Varying a helical minibinder against a bacterial transcriptional repressor

An arginine in a loop of the target, a bacterial transcriptional repressor, was the most distinctive residue of this site, lying against two helices of a 90-residue minibinder. Other basic residues and small polar side chains made up much of the surface nearby.

Target sequence: MTHEAKEKFNKLREEGYRITSQREQLLEFFYNLPDGEHLSAEEMHKKLTEKGIKISLATLYRSLKFLVINGFIRELDFGEDHKHYELKGPDNKQHQHLICNSCGLTVEFEDKNLYDYAIKIAKRNNSFEIRDYQFKIFGLCEKCRGLT

Starting binder sequence: SKLFKLLNELKEKVIKDIDYFKDNEEIYDLAKEYKNIEITEDTLGDLETNLANMFMALKKHLKEYGDGDKKYVEMYELVDKVYTQLVKEQ

The predicted pose of the binder on its target:
Amino acid sequence: MTHEAKEKFNKLREEGYRITSQREQLLEFFYNLPDGEHLSAEEMHKKLTEKGIKISLATLYRSLKFLVINGFIRELDFGEDHKHYELKGPDNKQHQHLICNSCGLTVEFEDKNLYDYAIKIAKRNNSFEIRDYQFKIFGLCEKCRGLT
Amino acid sequence: SKLFKLLNELKEKVIKDIDYFKDNEEIYDLAKEYKNIEITEDTLGDLETNLANMFMALKKHLKEYGDGDKKYVEMYELVDKVYTQLVKEQ
């Protein structure tokens, strides 16, 4: 876990939160994922178990909720039955995805014009401060368009 | 051990008093989960996380509604005591 991540946890402790070793291990797991990788809770549970980290699936869901609410990770909904989770960067980064409904392929893209338009919408509508931005396009990838 | 005695003492109190906490859904759900966690060396991490959550939920409840409700205060104090012992023995 980075020094910055430890400082964030120390801030939460000063606010009265009790940060457990399981939660530290979970955040460390996210910091060790390749950039842009996201996992479901079930995939994550399997990988944590393979590393010898003992945590029930129920406790994992609660810890993921804690990390999402406190801005450490982001919850992603790709139209599957189960949400995916990824590390949230120190900045509010643009996150734009194309998602294949058939095979689950996710393609990350960055279109500044699209984000700039989102800024204009936020300004025009109650002067919203953007704290997170997610844009999703659902459809069929090139391979799946060629299949039935 | 002293820790396992405390964890079981809290489980007994949770079983006895859980219905009293029905009106606070967060506390009620955490208490139900605590009751269902088997107390072993392998579940200490799950117990620690549950108690951290329950402590915060109880603290928030007492801040919002005051400390006049004996059942909430007693649970808060026992959860704090058990959590403190759990951290000490790591």

That arginine, Arg18, met binder helices 3 and 4. Helix 3 also ran past the target's Thr20, Gln22, Arg23 and Thr59, while helix 2 faced its Arg62. All structures and outcomes here were computed, and none was confirmed by experiment. Each design was made from the current lead and compared with it, beginning with the starting binder.

1. D80V replaced Asp80 in binder helix 4, which formed a salt bridge with the target's Arg18. The design ranked far worse than the starting binder. It could not be placed on the target with confidence, probably because valine offered neither charge nor hydrogen bond acceptors to the arginine.

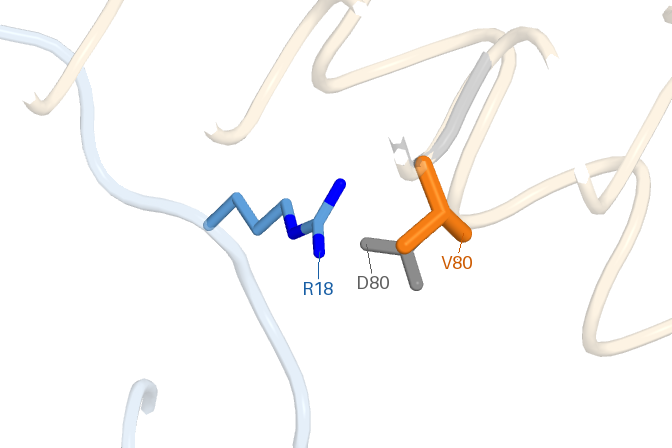
D80V laid onto the earlier design's pose near Arg18, with the old side chain gray, the new one orange and target residues blue. Only one of the repeated predictions is pictured each time, with dashes for its possible hydrogen bonds; the discussion ignores those that don't recur across predictions.

2. E48D shortened Glu48 in helix 3, which rested against the target's Thr20. This design scored far below the current lead and had no reliable binding pose. Since the charge was unchanged, the loss may have come from aspartate's shorter reach or its weaker tendency to form a helix.

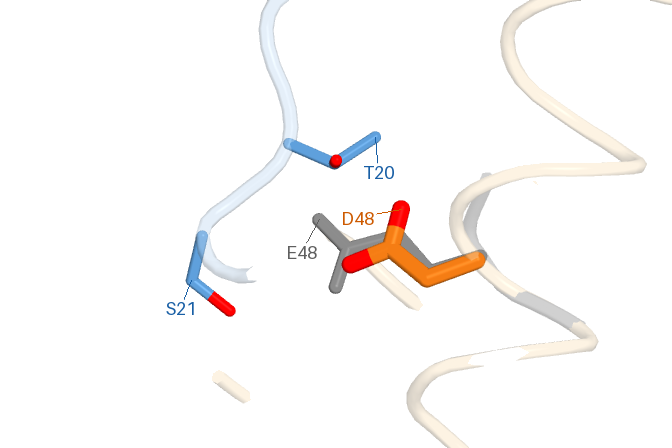
E48D overlaid on the earlier pose, beside target Thr20 and Ser21.

3. D46S altered Asp46 in helix 3, which hydrogen-bonded to the target's Gln22, Thr59 and Ser56 backbone and lay against Ile55 and Thr59. The design underperformed badly in silico, and its placement was uncertain. A single short hydroxyl probably could not serve as many partners as a carboxylate.

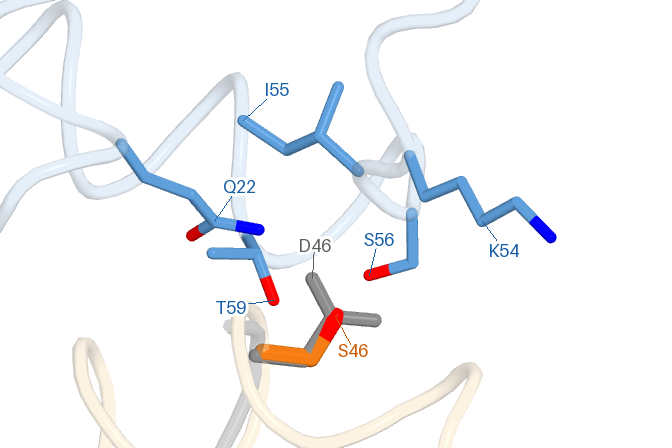
D46S on the earlier pose, among target Gln22, Lys54, Ile55, Ser56 and Thr59.

4. D29F/G45Y introduced two aromatic rings. Asp29 in helix 2 had only grazed the target's Arg62, and Gly45 in helix 3 had done the same with Gln22. The pair was far inferior by the score and gave no dependable complex. Tyrosine may have crowded the interface, or removing an acid near Arg62 may have hurt, but neither mutation was tested alone.

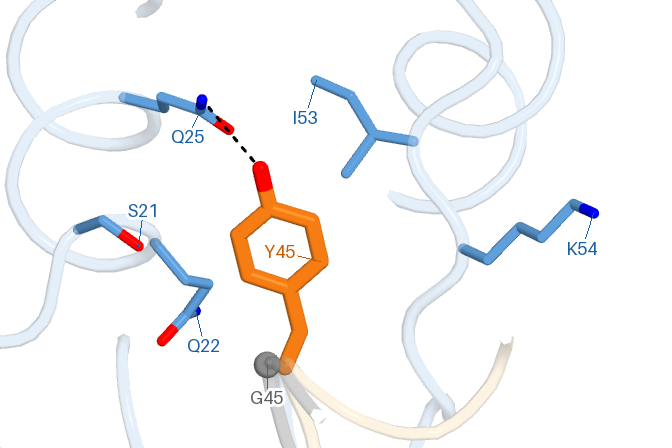
G45Y with target Ser21, Gln22, Gln25, Ile53 and Lys54.

5. N53T/T84N changed Asn53 in helix 3, which hydrogen-bonded to the target's Arg23, and Thr84 in helix 4, which brushed Arg18. The design ranked better and became the current lead, carrying both mutations forward. Thr53 kept a hydrogen bond to Arg23 and also leaned on Arg62, while the binder's Glu33 stopped packing there. Asn84 remained marginal to Arg18. The visible changes centred on position 53, but the gain could not be assigned to either mutation.

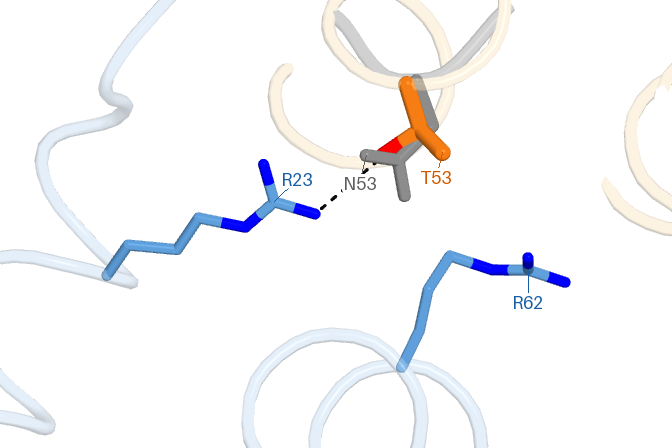
N53T with target Arg23 and Arg62.

6. L30D put an acid in place of Leu30 in helix 2, which lay against the target's Arg62. It outperformed the current lead in silico and was kept. Asp30 formed a salt bridge with Arg62, and the binder's Glu33 traded its own bridge for packing. In helix 3, Thr53 lost contact with Arg62 and Thr49 gained contact with Arg23. An acid apparently complemented this arginine better than leucine did.

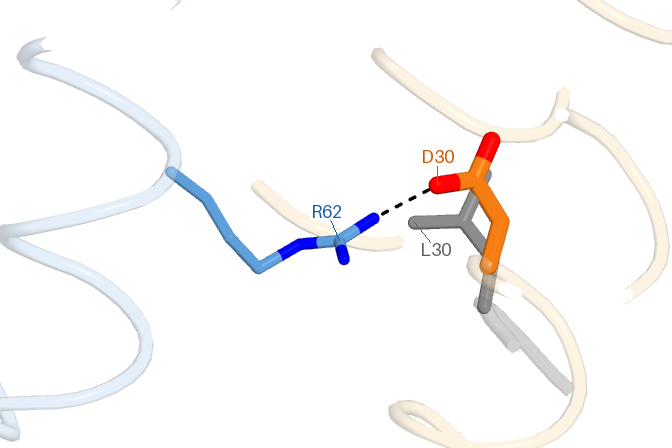
L30D beside target Arg62.

7. D80T exchanged the helix 4 aspartate that paired with the target's Arg18 for a neutral polar residue. The design scored far below the current lead. Thr80 made no consistent contact with the target, suggesting that a hydroxyl could not stand in for the negative charge.

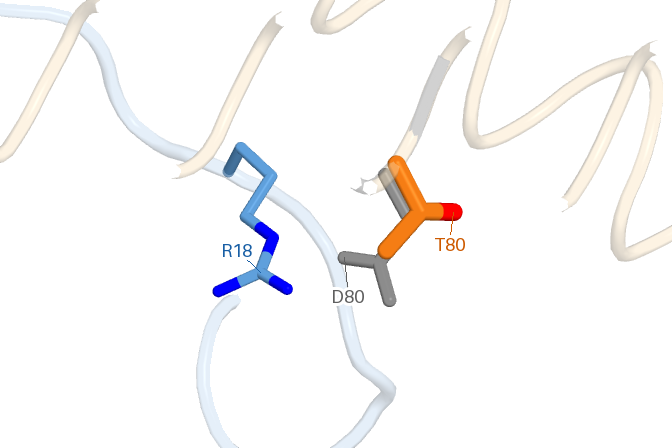
D80T near target Arg18.

8. E48R reversed the charge of the binder's Glu48, the neighbour of target Thr20. By the score, the result was far inferior. No trustworthy pose emerged, plausibly because a long cationic side chain suited neither the space nor the arginine-rich surface.

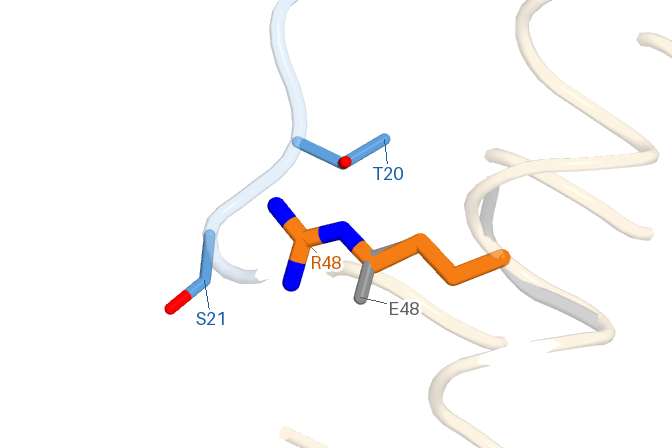
E48R superimposed on the earlier pose, with target Thr20 and Ser21.

9. D46N made an amide of the binder's Asp46, which in this lead hydrogen-bonded to target Gln22, Thr59 and both the side chain and backbone of Ser56. The design ranked far worse, with no confidently predicted arrangement. Asparagine has nearly the same shape but lacks the charge and swaps an acceptor oxygen for a donor group, so this network probably needed the full carboxylate.

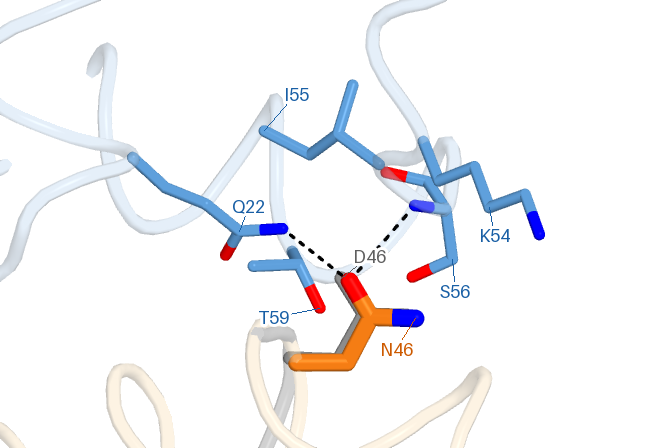
D46N among target Gln22, Lys54, Ile55, Ser56 and Thr59.

10. Y83F removed the hydroxyl from Tyr83 in helix 4, which packed against the target's Arg18. In silico, it underperformed by a wide margin. Phe83 still lay against Arg18, while the binder's Glu33 regained its salt bridge with Arg62 and Thr49 lost contact with Arg23. The hydroxyl seemed to matter, although these contacts did not explain so large a drop.

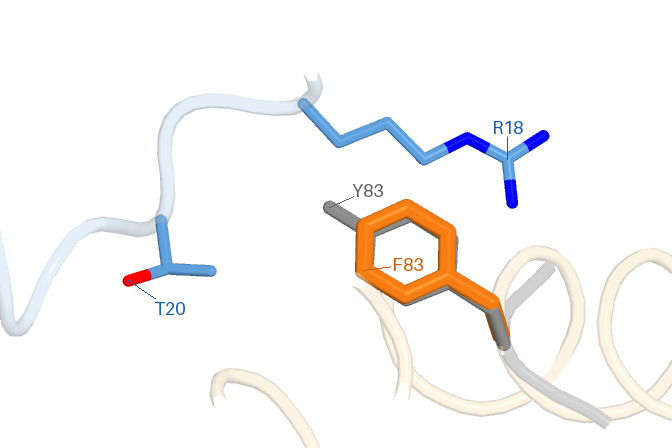
Y83F with target Arg18 and Thr20.

11. A52N enlarged Ala52 in helix 3, which touched the target's Arg18. The design was far inferior by the score. Asn52 hydrogen-bonded to the Arg18 backbone and to Arg23, and packed against Arg18 and Thr20. Elsewhere in the binder, however, Asp46 lost its hydrogen bond to Thr59, Thr49 parted from Arg23, and Phe55 parted from Arg18. The larger residue seemed to gain its contacts at its neighbours' expense.

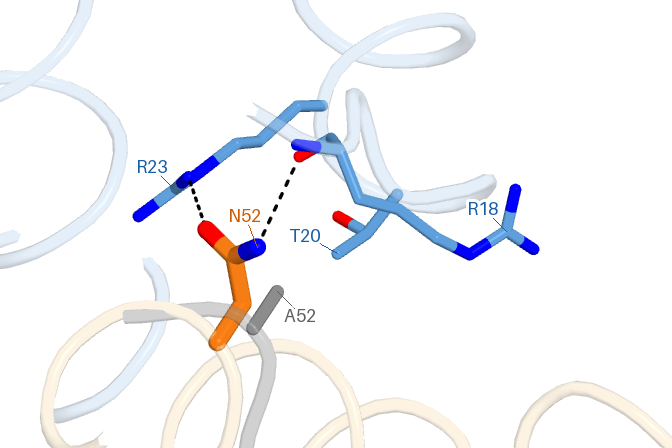
A52N with target Arg18, Thr20 and Arg23.

12. F55K substituted lysine for Phe55 in helix 3, another residue flanking the target's Arg18. This design ranked far worse than the current lead, and its position on the target was unresolved. Aromatic rings can pack favourably against arginine, whereas lysine probably removed that surface and brought two positive charges together.

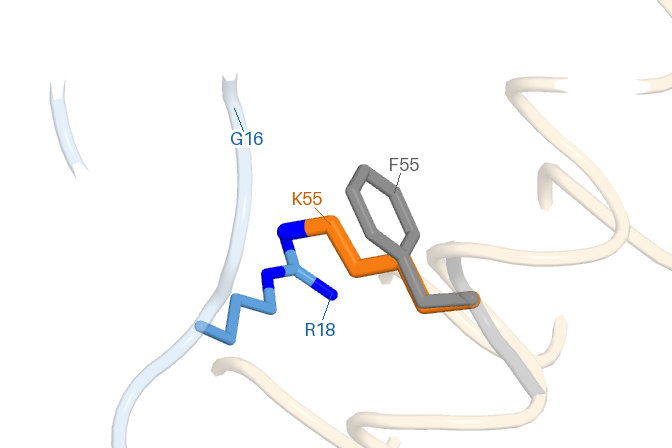
F55K laid onto the earlier pose, near target Gly16 and Arg18.

13. D46P placed proline where the binder's Asp46 bonded to target Gln22, Ser56 and Thr59. It scored far below the current lead and yielded no reliable complex. As with serine and asparagine, the missing carboxylate was a likely cause, and proline's constrained backbone may also have disturbed helix 3.

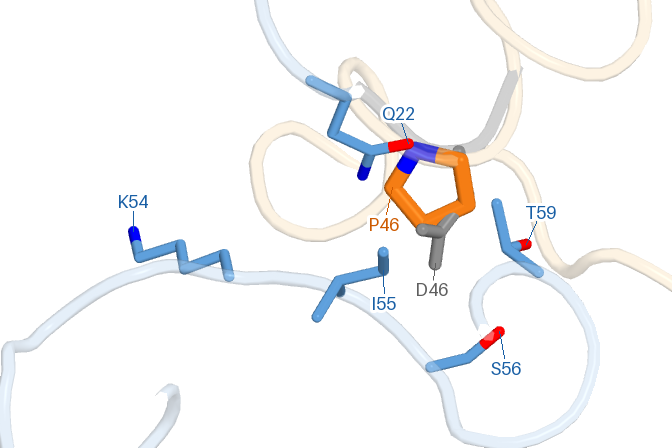
D46P on the earlier pose, with target Gln22, Lys54, Ile55, Ser56 and Thr59.

14. T53W put a bulky ring in place of the binder's Thr53, a hydrogen bond partner of target Arg23. The design underperformed heavily in silico. Trp53 lay against Arg62 but made no bond to Arg23. The binder's Glu48 gained a hydrogen bond to Ser21, while Glu33 and Thr49 lost their packing against Arg62 and Arg23, respectively. Added bulk was apparently a poor exchange for a polar contact.

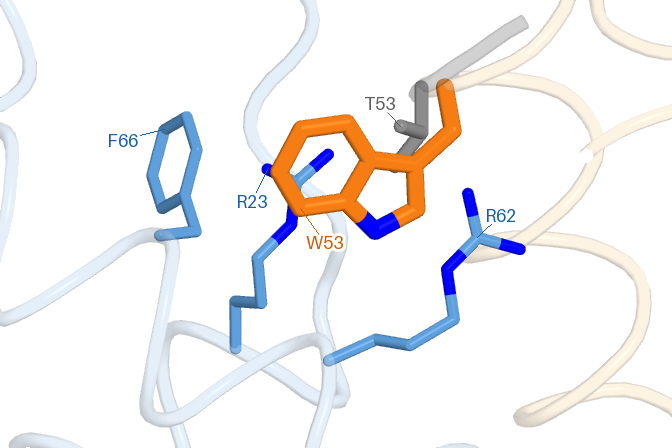
T53W with target Arg23, Arg62 and Phe66.

15. E33K reversed the charge of Glu33 in helix 2, which rested against the target's Arg62. The result ranked far worse and could not be positioned with confidence. Repulsion from Arg62 was a plausible cause, since charge can matter even where no salt bridge is modelled.

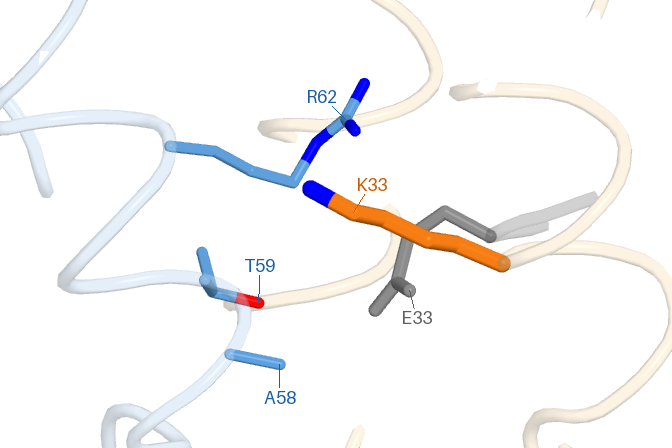
E33K overlaid on the earlier pose, near target Ala58, Thr59 and Arg62.

16. T53D replaced the binder's Thr53, still hydrogen-bonded to target Arg23, with an acid. This design was superior by the score and became the current lead. Asp53 formed salt bridges with both Arg23 and Arg62, and the binder's Glu33 recovered its bridge to Arg62. A compact carboxylate probably suited the space between two arginines better than the neutral side chains had.

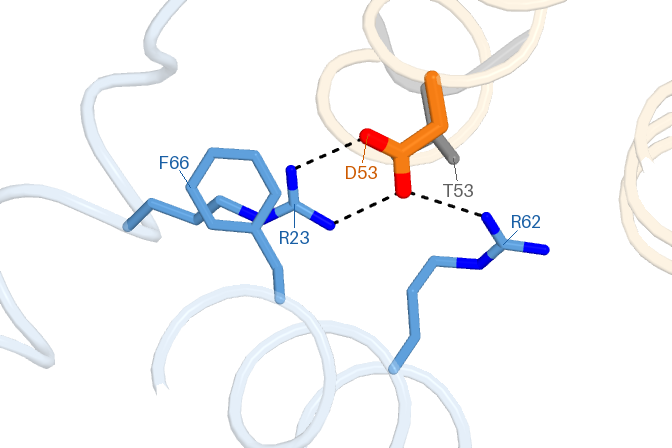
T53D with target Arg23, Arg62 and Phe66.

17. D80Q swapped the binder's Asp80, the salt bridge partner of target Arg18, for a longer, neutral amide. It scored below the current lead. Gln80 found no lasting contact with the target. Together with valine and threonine, this pointed to negative charge as the useful property here.

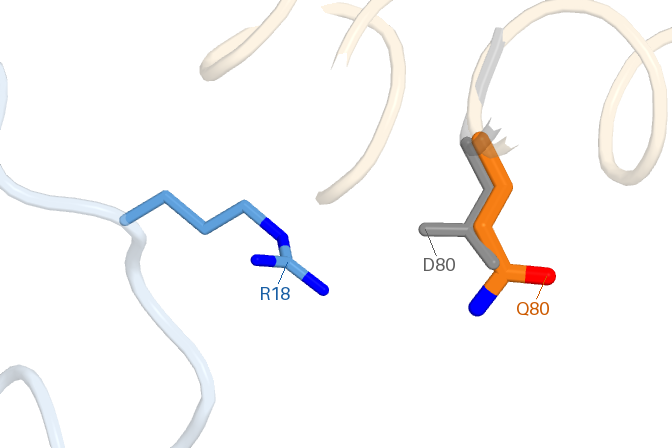
D80Q near target Arg18.

18. A52E introduced an acid at the binder's Ala52, which sat against target Arg18. The design ranked worse, leaving the current lead in place. Glu52 hydrogen-bonded to the Arg18 backbone and packed against Arg18 and Thr20, but formed no salt bridge. The binder's Asn84 gained a hydrogen bond to Arg18, and Glu33 lost its packing against Arg62. As with asparagine, a larger polar residue may have fitted less comfortably than alanine.

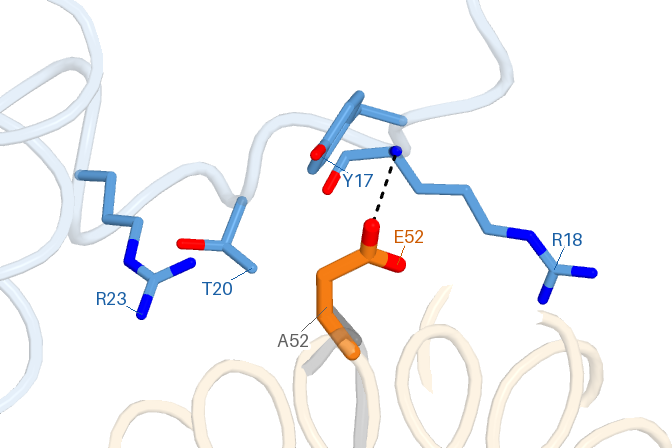
A52E with target Tyr17, Arg18, Thr20 and Arg23.

The best overall was design 16, which differed from the starting binder by L30D/N53D/T84N. It ranked far better than the start, and its interface was predicted with confidence.

Final binder sequence: SKLFKLLNELKEKVIKDIDYFKDNEEIYDDAKEYKNIEITEDTLGDLETNLADMFMALKKHLKEYGDGDKKYVEMYELVDKVYNQLVKEQ

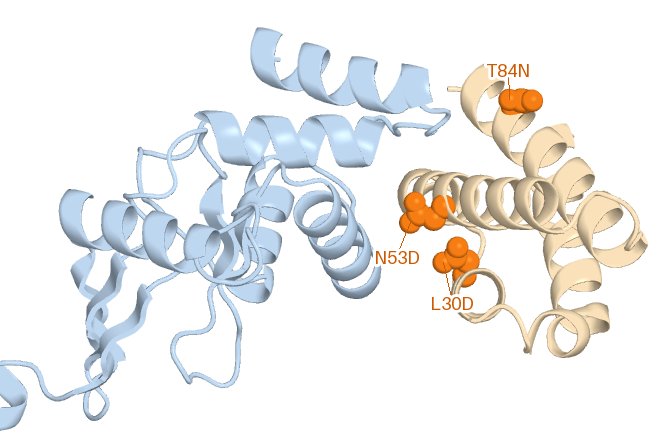
The whole final complex, with the target pale blue, the binder pale orange and side chains that differ from the start shown as orange spheres.

The predictions favoured a binder with acids placed precisely against the target's arginines. Asp30 and Glu33 paired with target Arg62, Asp53 bridged Arg23 and Arg62, and Asp80 paired with Arg18. Around Arg18, they also favoured a small residue at binder position 52, an aromatic ring at 55 and tyrosine over phenylalanine at 83.

Along helix 3, the preferred residues were aspartate at 46, bonding to target Gln22, Ser56 and Thr59, and glutamate at 48, against Thr20. The binder's Asp42 paired with target Lys54, Thr49 hydrogen-bonded to Thr20 and Gln22, and Met56 rested on Tyr17, but these three were never varied, so their preferences remained unknown.

For predicted binding, the changes to avoid were positive charges at binder positions 33, 48 and 55, loss of the carboxylate at 46 or 80, larger polar residues at 52 and a bulky ring at 53. Even the conservative mutations E48D, D46N and Y83F were costly, and extra contacts at a mutated residue did not by themselves make a design rank better.